Substitutions in a helical minibinder against a transglutaminase-like protein

The starting design is a 77-residue, three-helix minibinder that lies against a mostly helical surface of a transglutaminase-like domain-containing protein from Pseudomonadota.

Target: MDNKERNKIVRSFNSKWKYRYDKEQYGMNDAWKIIYSEDEKGKLVGDCEDYALSILWRLSGESHLKMWWLLLTHQAGICLVGPSKWKVSHAVLRYKGEWVDNWTKKFGPKSAIEKNHTFHIFYGYGWAYITAFKMVISKIVRTIKD

Starting design: SKKIRRMLRIVKIVVRRVRRYLSESGSSSRRSRRFTPFALFMLVAIVFQIDDKDGDDEESIEKTAEATIKLIIKISQ

Folding the sequences together gives this model.
């Protein structure tokens, strides 16, 4: 996948993206899930981790096996960042040496993320095992609450 | 509880596929790594994502579980 194609995928996703501001109001957990389809208003809705996961899945050719190949080989990662190295407040995508999140909305250098956030000392590397753990817990919690 | 029943059925499918794999590799060479609890957890994560997308297709879940086991083993070696 060349740079033109991956940037086009990100721009297409952004055109339909809407951040979920009401998760605290409805008592929903931070859901770690891929946003596969538009809601009834034609929007792709989620928070920062959902943005990162959803972009990665689309960059993976909409293949879960390709996505997890990239994660397990560390070519991609969902990296947790925050106001200090000990705190998490945000999630960003690392993909083949470049970074994107729902704030920057385009691929850029690590310094673009570091301008406002610090990578977490343990969770900042985007290890696949942590992502898998978060997604399994998210699925269980969502299933129980429904 | 319909969603909970489906989740438990998916876990049962995953466990069955792992047991089949372990049975078939019971005489595995010294170079083969055993399927670890972490690999099982990764498999559950991936199959749960397929369920989020395709919900009603158990054949797709079965095929994905098998392909994912092969992927995890390949990466672990």
């Amino acid at each position: 996948m060349d740079n033109k194609e991956r940037n086009k995928i990100v721009r297409s996703f952004n055109s339909k993206w809407k951040y979920r501001y009401d998760k605290e109001q409805y008592g929903m957990n931070d859901a770690w899930k891929i946003i596969y389809s538009e809601d009834e208003k034609g929007k792709l809705v989620g928070d920062c981790e959902d943005y990162a996961l959803s972009i990665l899945w689309r960059l993976s050719g909409e293949s879960h096996l390709k996505m997890w190949w990239l994660l397990l080989t560390h070519q991609a990662g969902i990296c947790l960042v925050g106001p200090s190295k000990w705190k998490v407040s945000h999630a960003v995508l690392r993909y083949k040496g470049e970074w994107v999140d729902n704030w920057t909305k385009k691929f850029g250098p690590k310094s673009a993320i570091e301008k406002n956030h610090t990578f977490h000392i343990f969770y900042g590397y985007g290890w696949a095992y942590i992502t898998a753990f978060k997604m399994v817990i998210s699925k269980i919690v969502r299933t129980i609450k429904d | 509880s319909k969603k909970i029943r489906r989740m438990l059925r998916i876990v049962k499918i995953v466990v069955r596929r792992v047991r089949r794999y372990l049975s078939e590799s019971g005489s595995s060479s010294r170079r083969s790594r055993r399927f670890t609890p972490f690999a099982l957890f990764m498999l559950v994560a991936i199959v749960f994502q397929i369920d989020d997308k395709d919900g009603d297709d158990e054949e797709s879940i079965e095929k994905t579980a098998e392909a994912t086991i092969k992927l995890i083993i390949k990466i672990s070696q």

The binder's second helix makes most of the contacts. Its F41, M42, A45, I46 and F48 cover a hydrophobic patch that includes target W68, L72, A132, F133 and V136. Binder Q49 hydrogen bonds to target W68 and the backbone of Y36, while binder D51 and D52 form salt bridges with target K139, and D52 also with R142. The first helix meets target I140, T143 and D146, and the third rests on L65, W69 and L72.

All structures, and all judgments of whether binding goes up, goes down or holds, come from computation rather than measurement. Every substitution is in the binder, and each candidate is made from and compared with the parent, the best design up to that point.

Candidate 1 combines F41L, M42F and K74L, and predicted affinity rises. The ring of F42 keeps the methionine's contacts with target W68, L72 and A132 and extends to A128 and Y129. L41 retains target A132, F133 and V136 and also reaches Y129, while position 74 has no lasting contact in either form. Fuller coverage of the hydrophobic patch is a plausible cause, though no single substitution can be credited. This candidate becomes the parent.

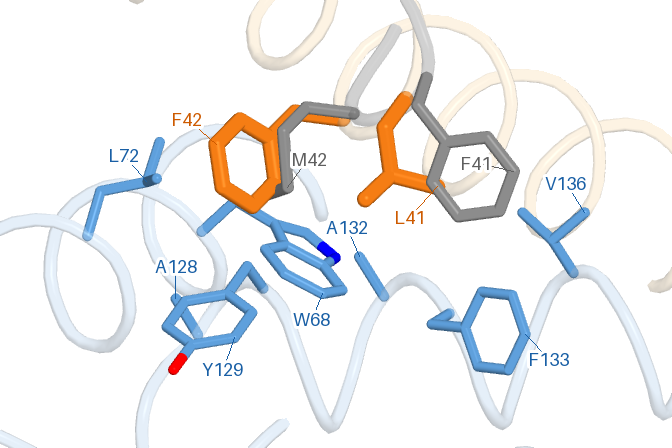
M42F and F41L near target W68, L72, Y129 and A132, with old side chains gray, new ones orange and target residues blue. Here and below, any dashes link polar atoms that lie close in one sampled model; the text follows the consensus of the predictions, so the two can differ.

Candidate 2, with F42V and D51R, ranks far lower. The short valine still touches target W68 and L72 but gives up A128, Y129 and A132. R51 loses the salt bridge to target K139, as expected when an acid becomes a base. Either loss could contribute, and the parent stays.

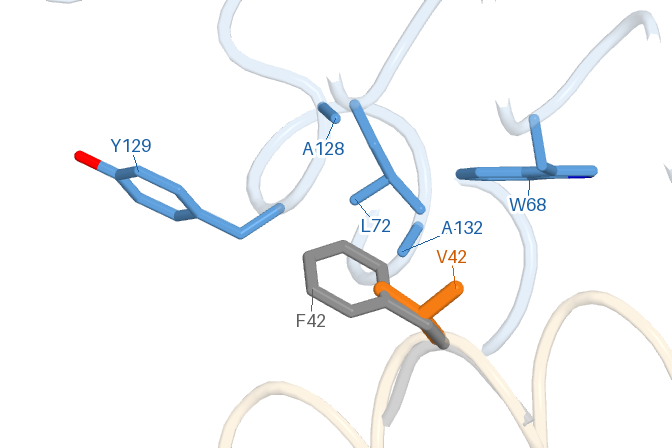
F42V with target W68, L72, A128, Y129 and A132.

For candidate 3, L41I and A45E, the predicted effect is strongly negative. I41 lets go of target Y129 and V136. E45 touches more of the target than alanine does, adding W68, M135 and a backbone hydrogen bond to V136. However, it brings a charge into nonpolar surroundings, where the cost of shedding water probably outweighs those gains.

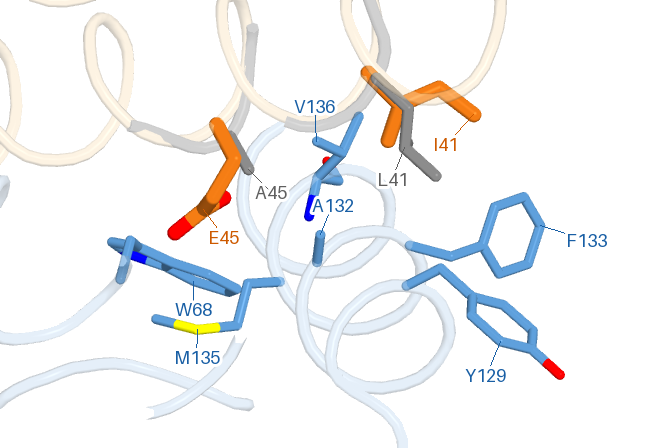
L41I and A45E among target W68, Y129, A132, M135 and V136.

Candidate 4 carries M7N, I46M and Q49K and is much less likely to bind, by the model. It has no reliable placement, so its contacts cannot be read. In the parent, binder M7 lies on target I140 and T143, I46 lies on W68, and Q49 sits among I34, H64, W68 and M135. Lysine may be unable to reproduce the glutamine's hydrogen bonds in that setting.

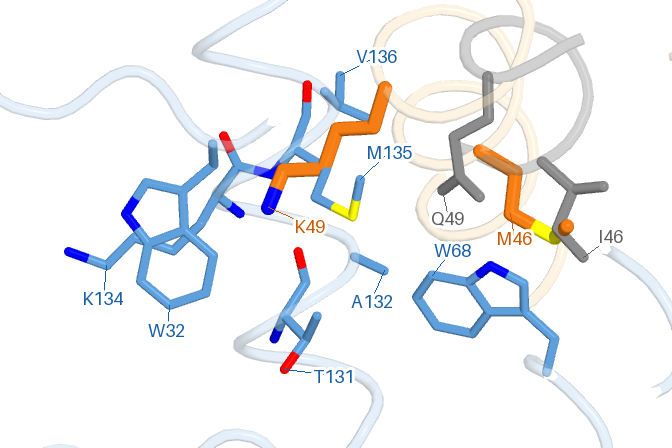
Q49K and I46M, overlaid on the parent's pose, near target W68, A132 and M135.

In candidate 5, F42R, F48M and D51N are predicted to weaken binding greatly, and the position of the binder becomes uncertain. Arginine puts a charge where the parent's F42 covers hydrophobic surface. The other substitutions remove the ring lying on target V136 and K139 and neutralize an acid paired with K139.

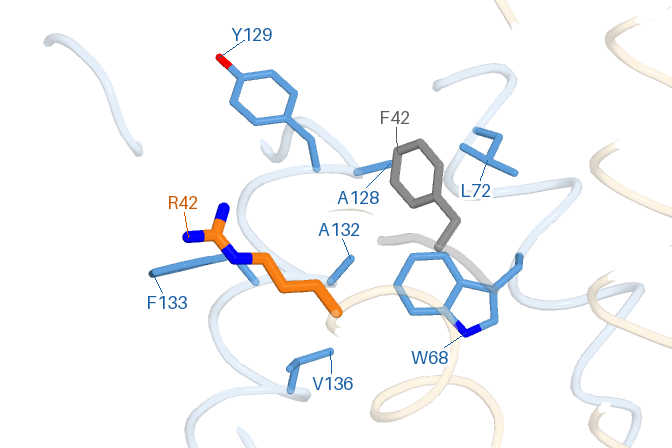
F42R, superposed on the parent's pose, beside target W68, L72, Y129 and A132.

Candidate 6 has only I46M and Q49K. Predicted affinity falls steeply, again without a dependable binding mode. M7N is therefore not needed for the outcome of candidate 4: changing these two neighbors of target W68 is enough, although their effects remain unseparated.

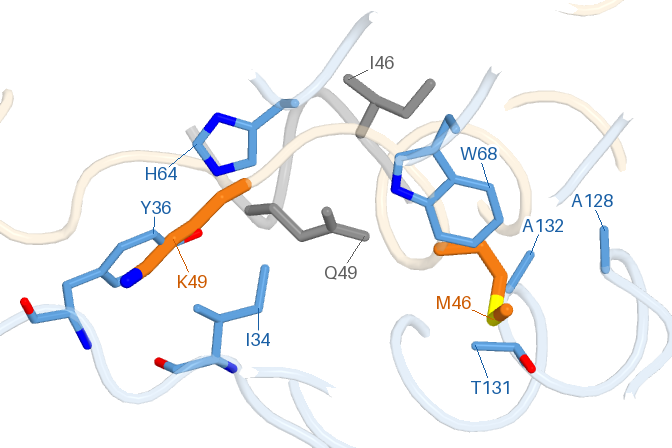
Q49K and I46M, placed on the parent's pose, with target I34, Y36, H64 and W68.

Candidate 7 introduces A45V, D51W and I75V and ranks lower. V45 spreads from target A132 onto W68, M135 and V136, but binder Q49 loses its packing against I34 and W68, which suggests crowding. W51 touches target K139 without a salt bridge, and the shorter V75 withdraws from W69, L72 and T73.

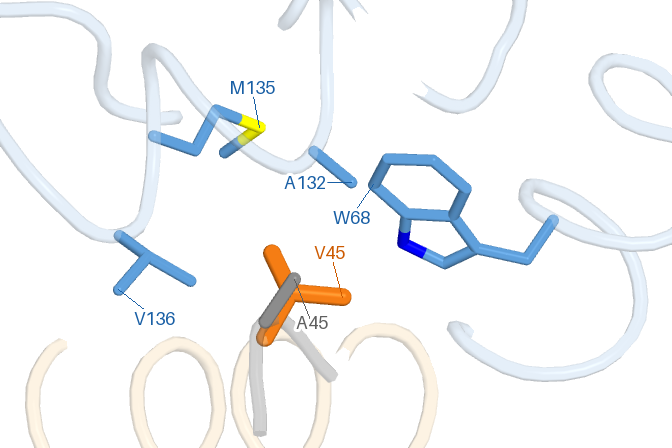
A45V amid target W68, A132, M135 and V136.

With A45P and Q49L, candidate 8 has a large negative predicted effect and no trustworthy docked structure. Proline lacks the backbone hydrogen that a helix normally uses and may distort the main binding helix. Leucine resembles glutamine in size, but its side chain cannot hydrogen bond to target Y36 or W68.

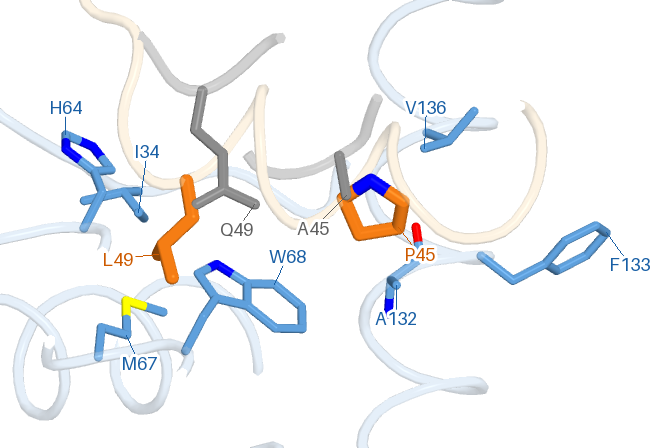
Q49L and A45P, laid over the parent's pose, near target I34, H64, W68 and A132.

Candidate 9 contains P37A, I46F and K53D and is less likely to bind, by the model. Position 37 stays clear of the target. F46 adds target H64 and L65 to its W68 contact, while binder Q49 stops packing against W68. D53 keeps target Y36 and gains a hydrogen bond to H64 but no longer reaches W57. The lysine's long chain may suit this aromatic site better, or the new ring may disturb Q49.

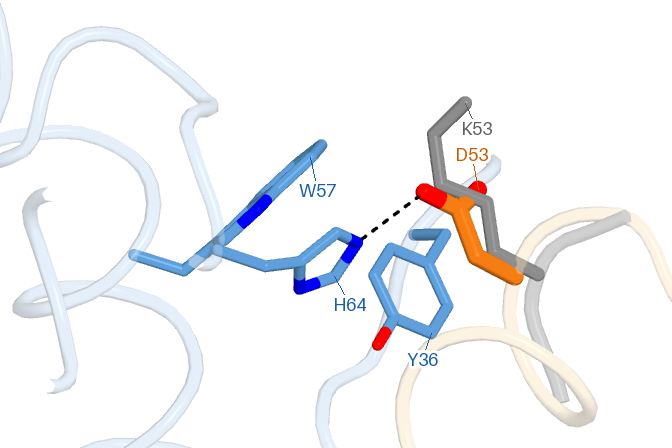
K53D beside target Y36, W57 and H64.

Candidate 10, bearing F42L, Q49R and A67L, ranks much lower, and the model cannot place it with confidence. Leucine offers less surface than the F42 ring, arginine puts a long, charged group into the glutamine's hydrogen-bonding site, and L67 adds bulk where alanine already touches target L65. Any of these could be responsible.

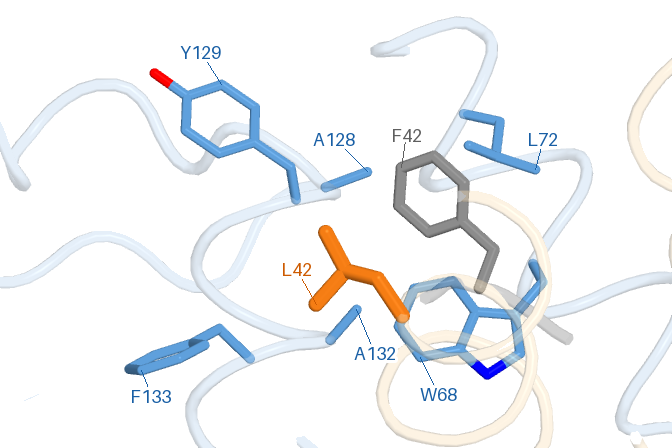
F42L, shown in the parent's pose, with target W68, L72, Y129 and A132.

The substitutions in candidate 11 are F48E and D52T, and predicted affinity falls sharply, leaving no well-defined complex. The parent's F48 covers target V136 and K139, and its D52 pairs with both K139 and R142. Adding an acid at 48 apparently does not make up for losing the ring and the acid at 52.

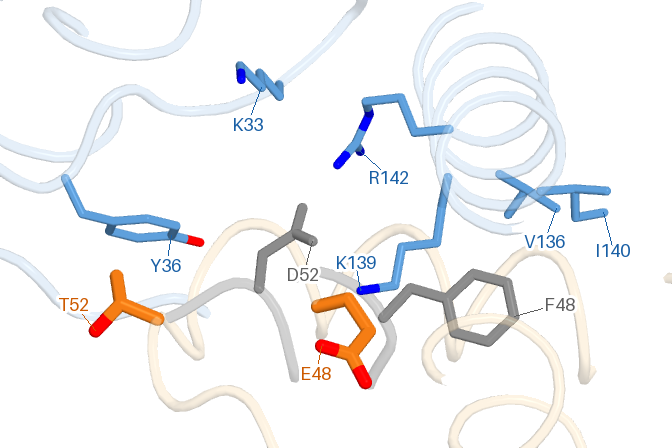
D52T and F48E, set on the parent's pose, near target V136, K139 and R142.

Candidate 12 pairs L41W with D51P and is predicted to weaken binding severely. Its placement is unreliable. Tryptophan may be too large for the space by target Y129, A132, F133 and V136, which accepts leucine or phenylalanine. Proline removes a salt-bridge partner of target K139 and may also disrupt the helix.

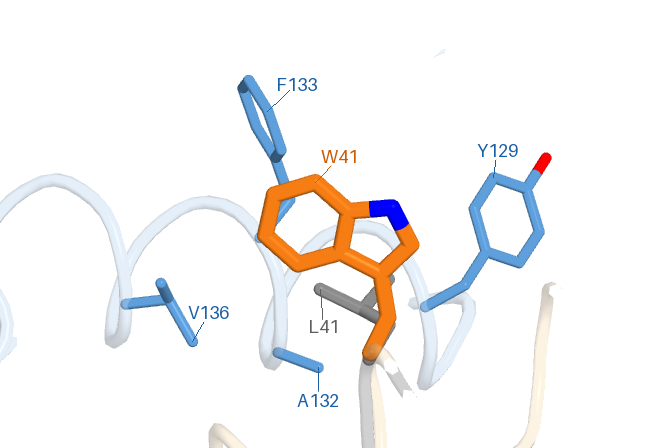
L41W against target Y129, A132, F133 and V136.

Candidate 13, with K3R, I46L and Q49K, is far less likely to bind, by the model, and again lacks a credible pose. R3 keeps the charge that pairs with target D146, and L46 remains hydrophobic. Since those changes are mild, suspicion falls on Q49K, which gives the same result alongside I46M but is never tested alone.

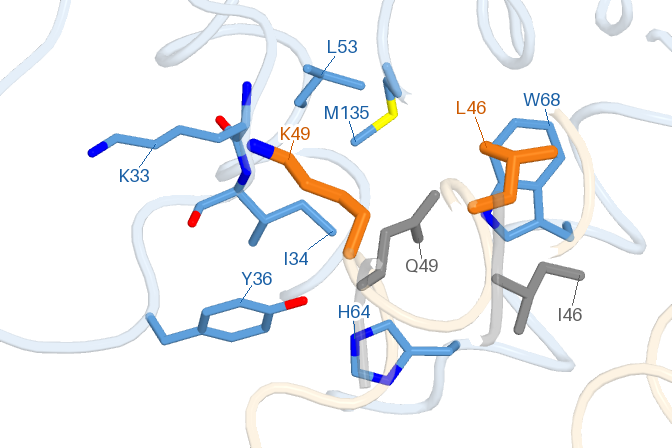
Q49K and I46L, overlaid on the parent's pose, with target I34, Y36, W68 and M135.

Candidate 14 makes K3N, M7T and D52S, and the predicted effect is heavily negative, with the binding mode unresolved. Together they remove the charges that pair with target D146, K139 and R142 and shorten the side chain resting on I140 and T143. This whole edge of the interface probably loses its support.

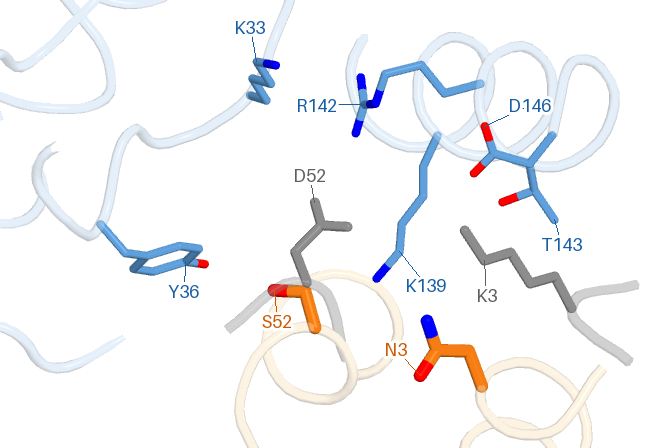
D52S and K3N near target K139, R142 and D146.

In candidate 15, R31S, V44L and I46F, predicted affinity falls. Position 31 lies in a loop with no persistent target contact. L44, although larger than valine, only grazes target V136. F46 moves off target W68 toward H64 and L65, and binder I75 loses W69. As in candidate 9, a ring at 46 accompanies altered packing around W68, hinting at a poor fit.

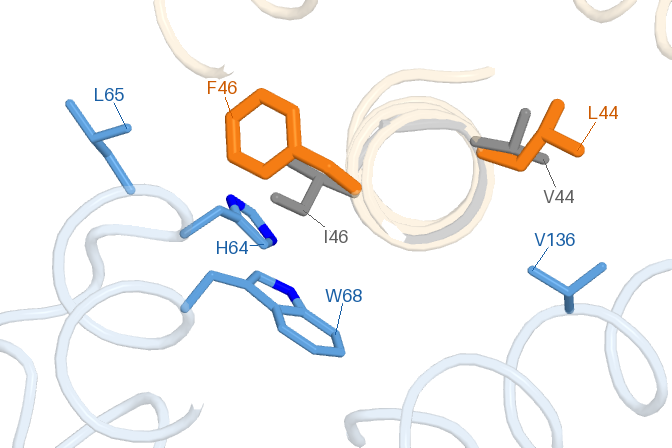
I46F and V44L with target H64, L65, W68 and V136.

Candidate 16 combines F42W, K53V and I75D. It ranks far lower, and no convincing complex emerges. Tryptophan may overfill the space occupied by F42, valine is probably too short to span target Y36 and W57, and aspartate puts a charge on the largely nonpolar surface at W69 and L72.

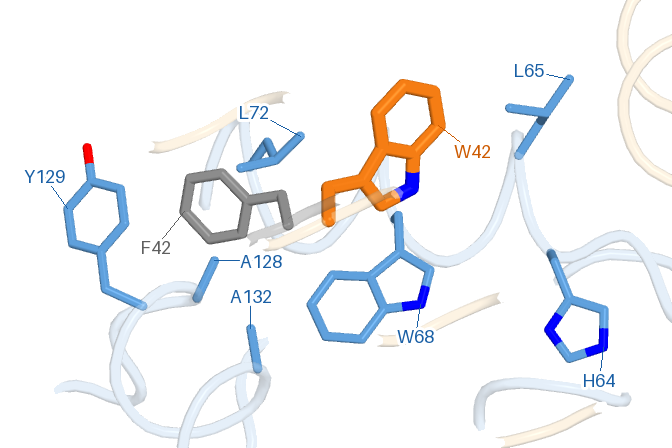
F42W, superposed on the parent's pose, among target W68, L72, Y129 and A132.

Candidate 17 carries D51Y and I75F and is predicted to weaken binding. Like tryptophan before it, Y51 touches target K139 but cannot form the salt bridge. F75 keeps target W69 while losing L72 and T73, and binder L41 slips off Y129. The rings seem to replace neither the acid's charge nor the isoleucine's fit.

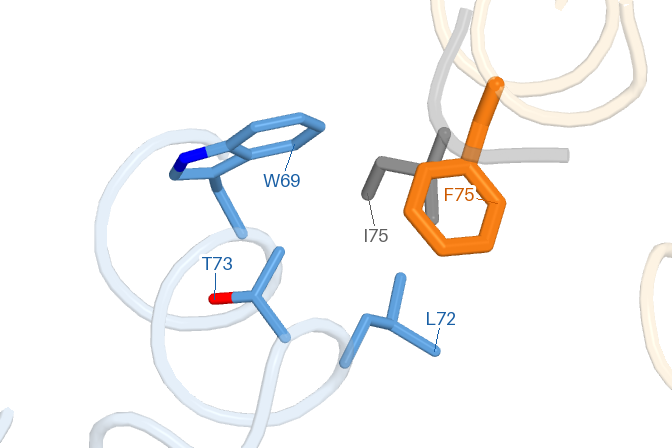
I75F beside target W69, L72 and T73.

Candidate 18, with I50T and L71M, ranks higher. Whereas L71 touches only target W69, the longer, flexible methionine reaches L65, W68 and W69. T50 has only a faint contact with target H64, which binder K53 now meets. The methionine's wider reach is a likely explanation, although the substitutions are not tested separately. Both are retained.

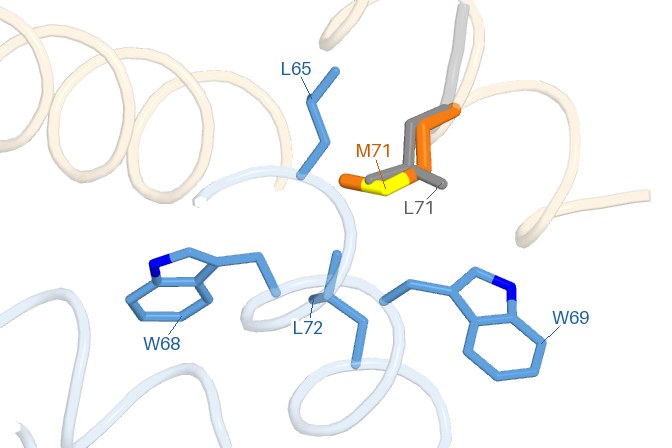
L71M with target L65, W68, W69 and L72.

Candidate 18 is the best design overall. It carries F41L, M42F, I50T, L71M and K74L, ranks far above the starting design and has a confidently predicted interface.

Final design: SKKIRRMLRIVKIVVRRVRRYLSESGSSSRRSRRFTPFALLFLVAIVFQTDDKDGDDEESIEKTAEATIKMIILISQ

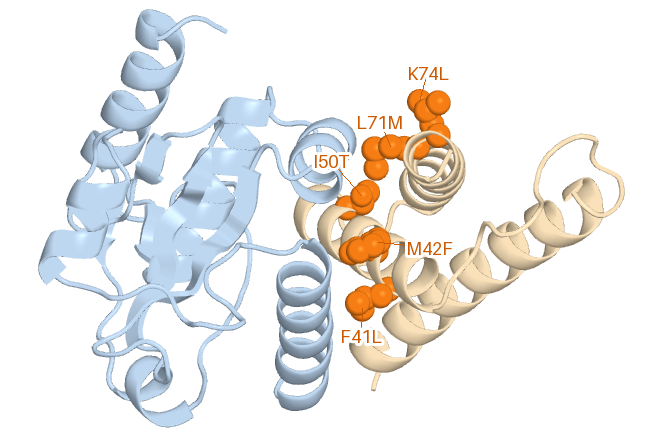
The final complex, with the target pale blue, the binder pale orange and side chains that differ from the start as orange spheres.

For this target, the predictions favor closely fitted hydrophobic side chains bordered by specific polar contacts, with the caveat that every candidate changes several positions. At the center, binder L41 and F42 cover the patch formed by target W68, L72, A128, Y129, A132 and F133. Alanine is preferred at 45, isoleucine at 46 against target W68, and phenylalanine at 48 against V136 and K139. On the third helix, M71 and I75 suit the surface around target L65, W68, W69 and L72.

Among polar positions, the predictions favor glutamine at 49, hydrogen bonded to target Y36 and W68; every candidate that replaces it loses a reliable pose. They also favor aspartates at 51 and 52 facing target K139 and R142, and the long lysine at 53 along Y36, W57 and H64. On the first helix, K3 pairs with target D146 and M7 covers I140 and T143. Binder R6 remains near the like-charged target K139, a possible repulsion that is untested.

The predictions argue against charges on the hydrophobic patch, prolines within the second helix, loss of either aspartate, and side chains either smaller or bulkier than phenylalanine at 42. Extra contacts alone are a poor guide, since larger residues at 45 and 46 touch more of the target yet appear only in candidates with lower predicted affinity.